# Substitutions in a nanobody against Arp2/3 complex subunit 5

The starting design was a nanobody (VHH) modelled against a mostly helical surface of actin-related protein 2/3 complex subunit 5 from Rhizoctonia solani. All structures and binding changes here were computed from predicted interfaces, not measured.

Target sequence: MADTAFRKIDVDKLEEDVLLATDLYDPDPRGPDGALADAKAKTAQVRTALSKGDTQGALSLILTDPPYGAEAEEAKAVTTSSVFLVLASTKAVDIPNILLSLESEQHDTLMKYLYKGMALQNESTVEVNSSVLLTWHEKLTELAGTGCIVRVMTDRRVV

Starting nanobody: EVQLVESGGGLVQPGGSLTLSCAASGFTFSRYIMAWYRQAPGKKRELVAGIHRSGGDIYMDSVKGRFTISRDNAKNSVYLQMNSLRAEDTAVYYCARINKDKSTGRTYKHWGQGTLVTVSS

Predicted complex (target, then binder):
């Protein structure tokens, strides 16, 4: 199975190529209402998993098929809160094993949420400690490398 | 049939080095996350180092800078180079293939038989 990443838009196009943002991203087949329903269902399952101490299962679930798309803002907010809950609920000693269990696409998705969390702290909407975010960022960068950071910083899809 | 065979364990003095090897068979090696775990007497089995199918690696804090995990997909092998060994590194070391249940996202391990590493004066 090859890992798939979206390509940066090439600015040097000499012919009829018009590269639209939708050409780079798959549309979310759930639509905004479906994405919200999925996010709420996953949040309930996350809370159940955390109550049983299953942090790995909770994180793997919430990082699967995250809501993208400008119309899915409520789904994004619900999902973001669930991710932060899992990150804050995880013992530092468990982070390497959990990260190792995730797929490369989930590593990229997690990195997006880490940067979102750091940006939210600058806007005074803090629900997760910055030291928690930085610890996860450090461990994720160790495993996934700076290539993960570059892919996340250049990906036009926003969680 | 999945088989993981560890080798390279033994008795070593503090400050010494060992290289552990794990020979894998019965599966498409390059598609799997591989890891080394260890279990000291009376303690839980703990992750030492892991190597993702993409080649990225991660270590428990106490071994960073001293241990190196690597894989050779052509030889279906994963290695653990252990340097600057300490008494607390004494344990049975297990090679593991990490499996993922796609429907739940949870992982489970297929374990090798283990190889004993003893660090003692």

Numbering runs sequentially along each chain, without an antibody scheme. The nanobody's I33 (CDR1), L47 (framework) and I98 (CDR3) gathered around target L100, while framework Y37 hydrogen-bonded to target N97. In CDR2, H52 hydrogen-bonded to the backbone of target L102, R53 formed a salt bridge with target E103, and I58 lay against target P96, K139, E142 and L143. Framework D61 and K64 paired with target K139 and E142, respectively, and CDR3 also reached target D54, S60, S101 and Q106.

Each variant was made from the working design, the best so far, and compared with it. All substitutions were in the nanobody.

## I58L and I98L

With I58L and I98L together, computed binding went down steeply. The isoleucines had rested on the target's P96/L143 patch and L100, respectively. Leucine is similarly hydrophobic, which suggests a problem of shape, but the complex could not be modelled reliably and neither substitution could be singled out.

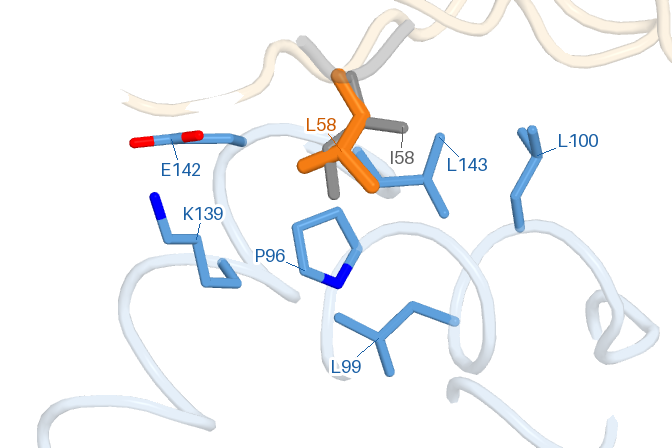
I58L among target P96, K139, E142 and L143, with the old side chain gray, the new one orange and target residues blue. Dashes in these pictures mark polar contacts in a single prediction; the text follows the consensus of the predictions, so the two can differ.

## I58V and T107D

Pairing I58V with T107D in CDR3 had a negative predicted effect. Valine offers less surface to the target's P96/L143 patch, and aspartate put a charge where threonine had met target S101. Either might have mattered, but the variant's placement was too uncertain to tell.

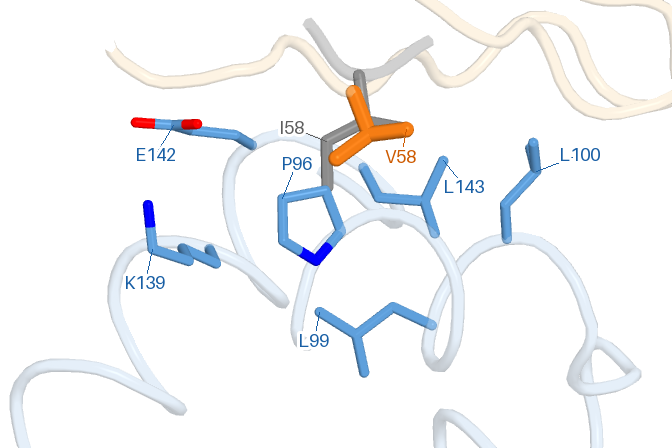
I58V beside target P96, K139, E142 and L143.

## H52L and I58V

H52L with I58V sent computed binding far down, and no dependable pose emerged. A leucine side chain cannot reproduce the histidine's hydrogen bond to the target L102 backbone, a plausible cost that could not be separated from shortening I58.

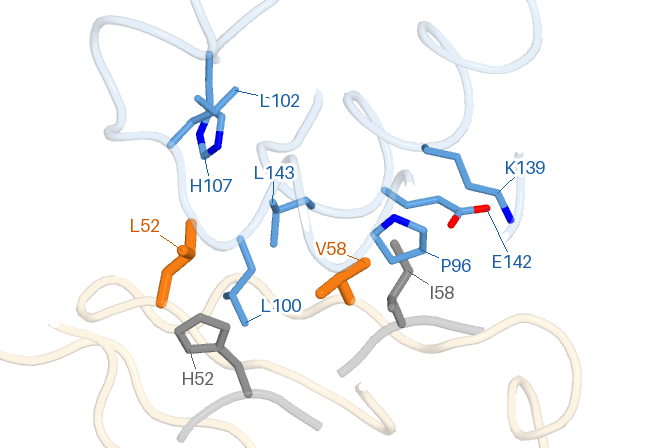
I58V and H52L near target P96, L102, H107 and L143.

## R53K and D57T

With R53K and D57T, both in CDR2, computed binding went up sharply, and this became the working design. Lysine kept the salt bridge to target E103, and threonine, like aspartate, only grazed target E142 and L143, so these contacts did not explain the gain. Removing a negative charge near E142 may have eased repulsion, though neither substitution was tested alone.

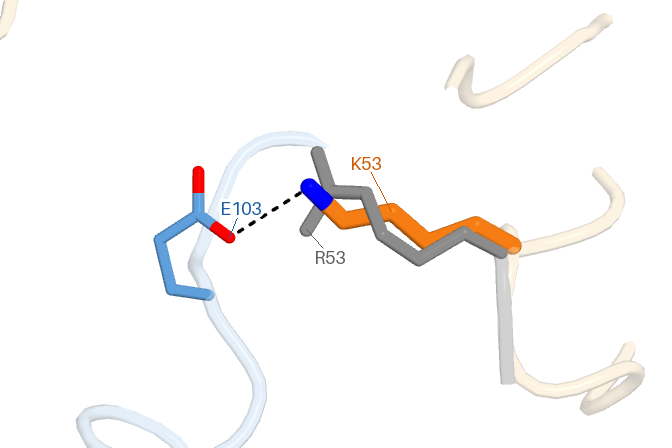
R53K next to target E103.

## T107H

The predicted effect of T107H was negative. Histidine still lay against target S101 and added hydrogen bonds to that residue's backbone and to target Q56. The contacts looked richer and left the decline unexplained.

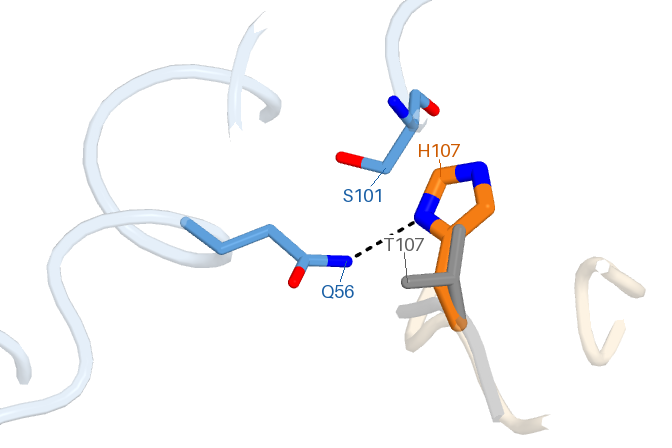
T107H with target Q56 and S101.

## I98L

On its own, I98L brought computed binding down. Both isomers touched target L100, so the difference may have lain in how closely their differently branched side chains fitted against it.

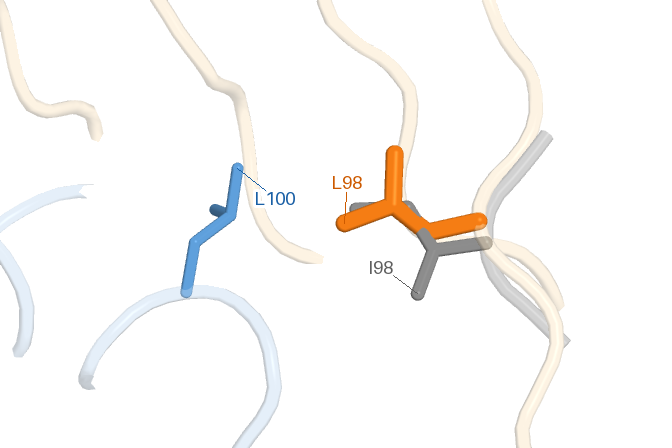
I98L beside target L100.

## H52W

H52W had a strongly negative predicted effect. Histidine had hydrogen-bonded to the target backbone at loop residue L102, and the larger indole probably could not adopt that geometry, although there was no trustworthy structure to check.

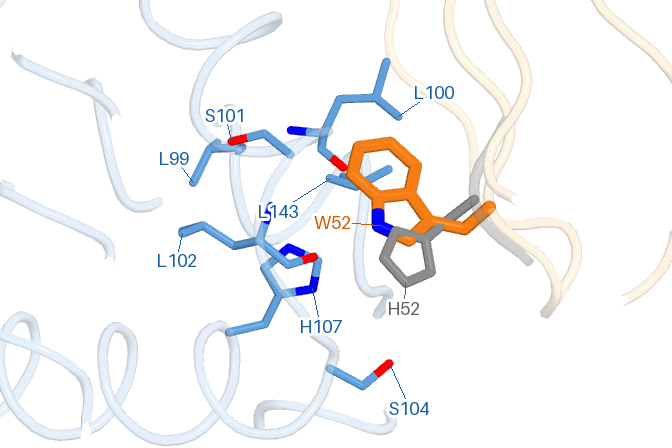
H52W laid onto the earlier design's pose, near target L100, L102 and H107.

## H52Y

Computed binding went far down with H52Y, again without a reliable pose. Tyrosine can donate a hydrogen bond, but its hydroxyl lies farther out than histidine's nitrogens, perhaps too far to suit the target L102 backbone.

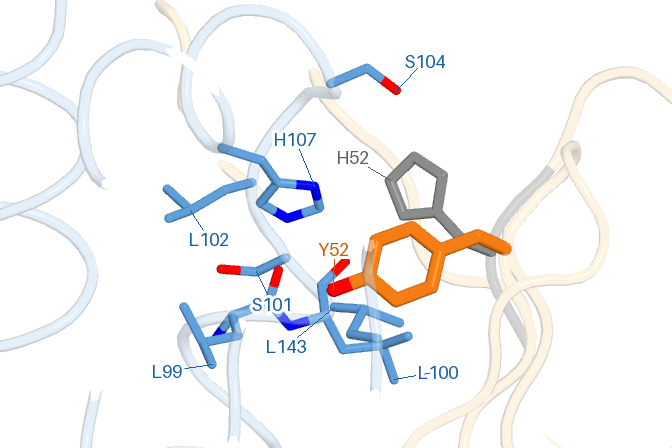
H52Y overlaid on the earlier design's pose, near target L100, L102 and H107.

## I33W

For I33W in CDR1, the predicted effect was large and negative. Isoleucine had sat against target L100, whereas the variant could not be placed with confidence. Tryptophan was probably too bulky for that space.

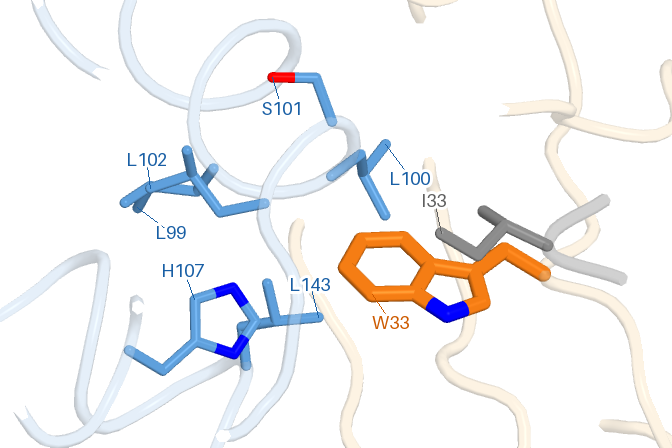
I33W among target L99, L100, L102 and H107.

## T57V and T107E

T57V with T107E left computed binding about level, and neither was kept. Valine remained at the fringe of target E142 and L143. Glutamate retained the contact with target S101 and also lay against target Q56, hydrogen-bonding to it through the nanobody backbone. Both substitutions may have been neutral, or they may have cancelled.

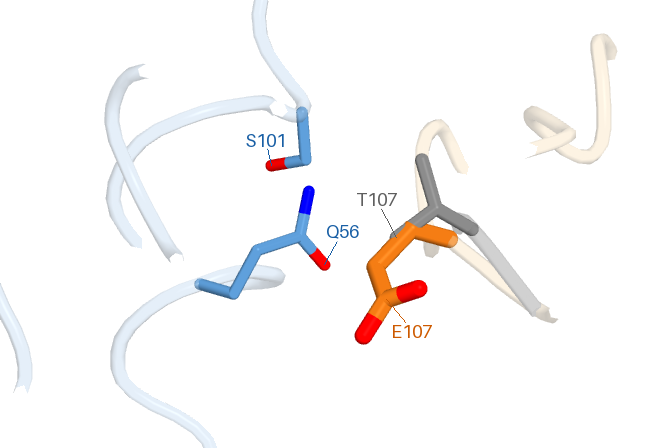
T107E with target Q56 and S101.

## K100H and K109A

Combining K100H and K109A in CDR3 drove computed binding down heavily and left the pose uncertain. In the working design, nanobody K100 formed a salt bridge with target E103, while K109 only brushed target N97. Mostly uncharged histidine would replace that bridge poorly, but the alanine may also have contributed.

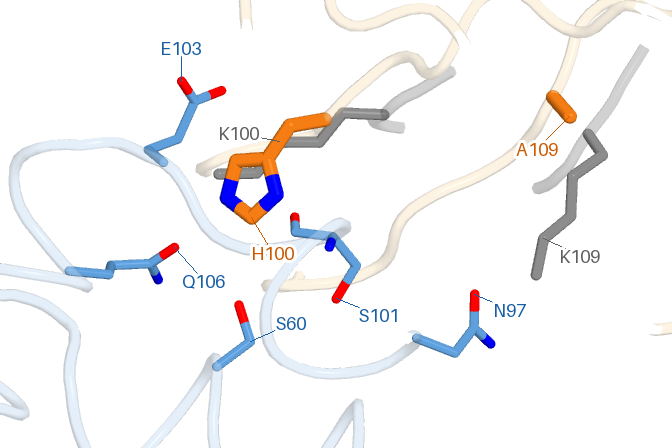
K100H and K109A near target N97, E103 and Q106.

## I58L

Taken alone, I58L had a strongly negative predicted effect, with no convincing complex. Isoleucine had nestled among target P96, L100, K139, E142 and L143. Since leucine merely moves a methyl branch, this site appeared to select for shape as well as hydrophobicity.

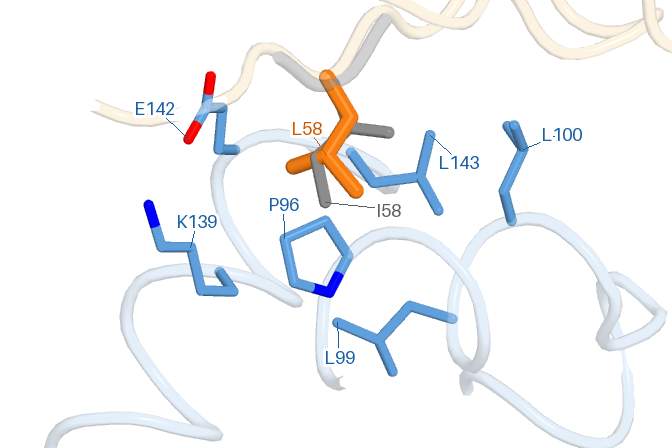
I58L among target P96, L100, K139, E142 and L143.

## G105R

Computed binding went down with G105R in CDR3. The glycine backbone had hydrogen-bonded to target S60; arginine lost that bond and only skimmed target Q56, L61 and T64. The loop may have needed glycine's flexibility to make that approach.

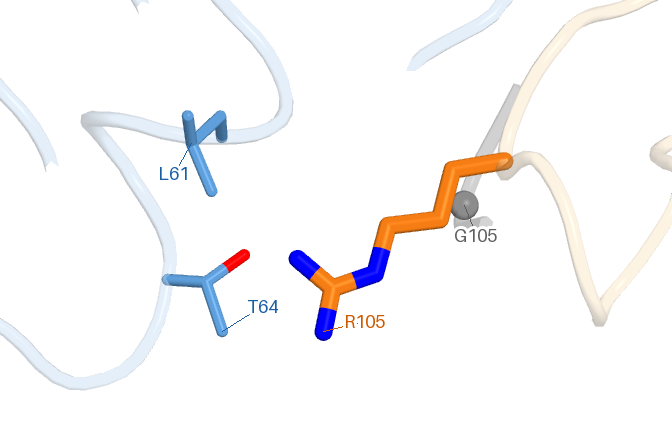
G105R near target L61 and T64.

## I58K

I58K took computed binding far down, and its contacts could not be assigned reliably. Although target E142 offered a possible partner, lysine would probably have buried a charge among target P96, L100 and L143, close to the positive K139.

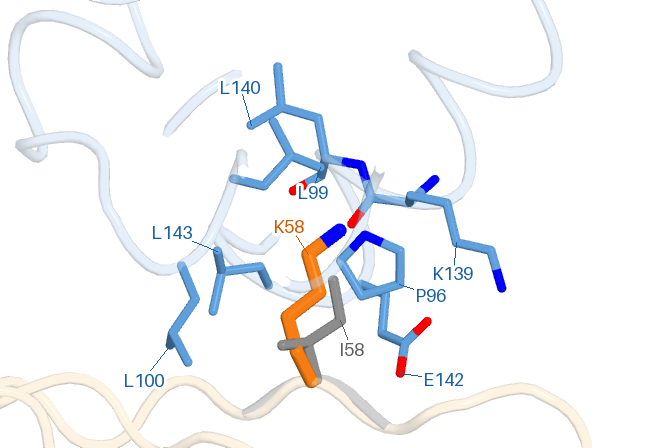
I58K laid onto the earlier design's pose, among target P96, K139, E142 and L143.

## T57K

The predicted effect of T57K was essentially neutral, so threonine stayed. Either side chain made only glancing contact with target E142 and L143, and lysine found no salt bridge, consistent with a peripheral position.

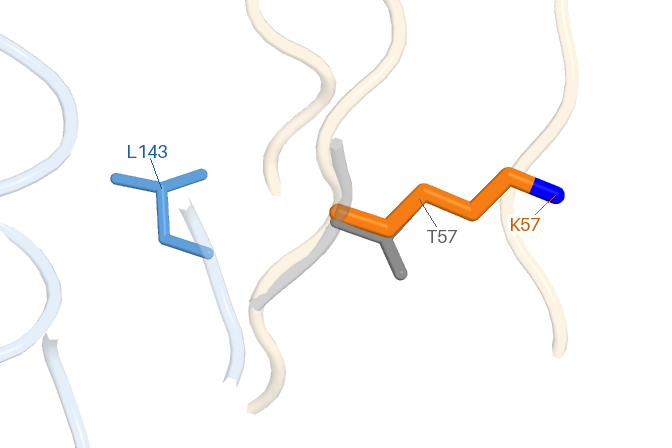
T57K beside target L143.

## I98Y

With I98Y, computed binding went up, and the substitution joined the working design. Tyrosine preserved the contact with target L100, extended to S101 and hydrogen-bonded to N97, while nanobody H52 also came against L100. A ring with a polar tip seemed to suit this partly hydrophobic, partly polar stretch of helix.

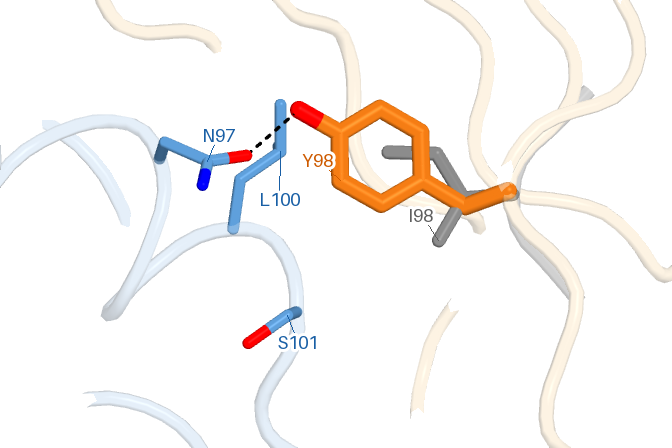
I98Y with target N97, L100 and S101.

## I33T

I33T had a positive predicted effect and was carried forward. Threonine still touched target L100, and framework M60 now met target V93 and P96. The smaller side chain may have let the nanobody settle closer, which would also fit the loss with tryptophan.

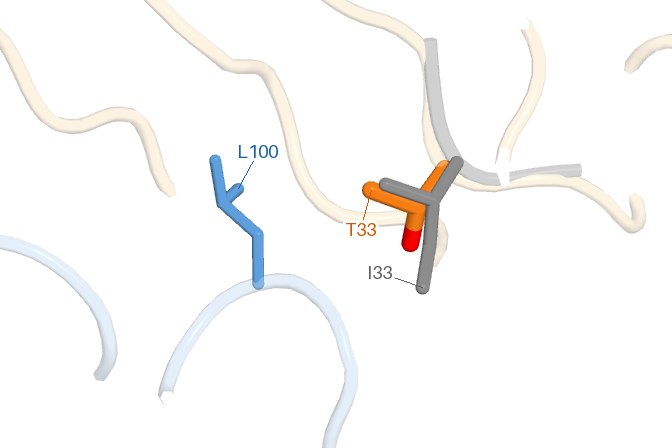
I33T beside target L100.

## H52I and Y59R

Together, H52I and Y59R in CDR2 pushed computed binding far down. Isoleucine touched target L143 but gave up histidine's packing against target L100 and H107 and its bond to the L102 backbone. Nanobody T107 also lost a hydrogen bond to target Q56. Arginine kept position 59's backbone bond to target E142, making H52I the likelier cause, though it was not isolated.

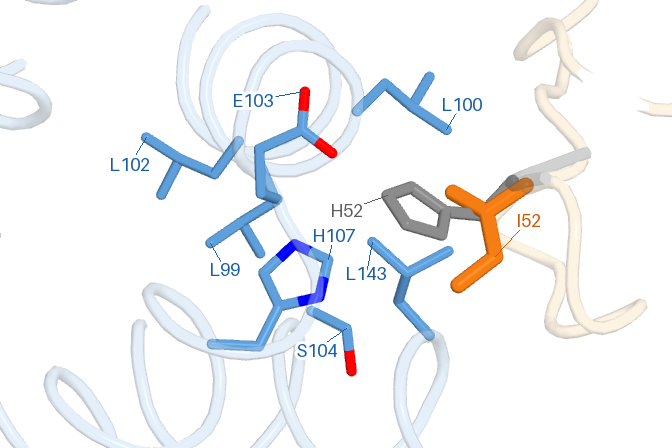
H52I among target L100, L102, H107 and L143.

## The design with I33T, R53K, D57T and I98Y

The best design carried these four substitutions, with a confidently modelled interface and computed binding far above that of the start.

Final nanobody: EVQLVESGGGLVQPGGSLTLSCAASGFTFSRYTMAWYRQAPGKKRELVAGIHKSGGTIYMDSVKGRFTISRDNAKNSVYLQMNSLRAEDTAVYYCARYNKDKSTGRTYKHWGQGTLVTVSS

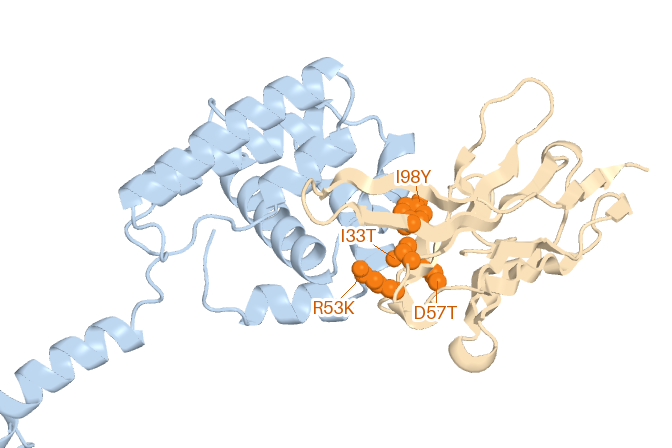
The whole final complex, with the target pale blue, the nanobody pale orange and side chains differing from the start as orange spheres.

## What this target wants from a binder

The predictions favored a close fit around target L100, with small threonine at nanobody position 33 and tyrosine at 98, whose hydroxyl could reach target N97. They preferred histidine at 52, bonded to the target L102 backbone, and isoleucine at 58, against the P96/L143 patch; every variant that replaced either fared worse. Framework Y37, L47, M60, D61 and K64 extended the interface but were never varied.

Around that core, the predictions favored lysines at nanobody positions 53 and 100, facing target E103, and possibly a non-acidic residue at 57, although this evidence came from paired substitutions. Glycine was preferred to arginine at 105. The things to avoid were large aromatics at 33 or 52, leucine at 58 or 98, lysine at 58, and histidine at 107, where extra hydrogen bonds came with lower computed binding.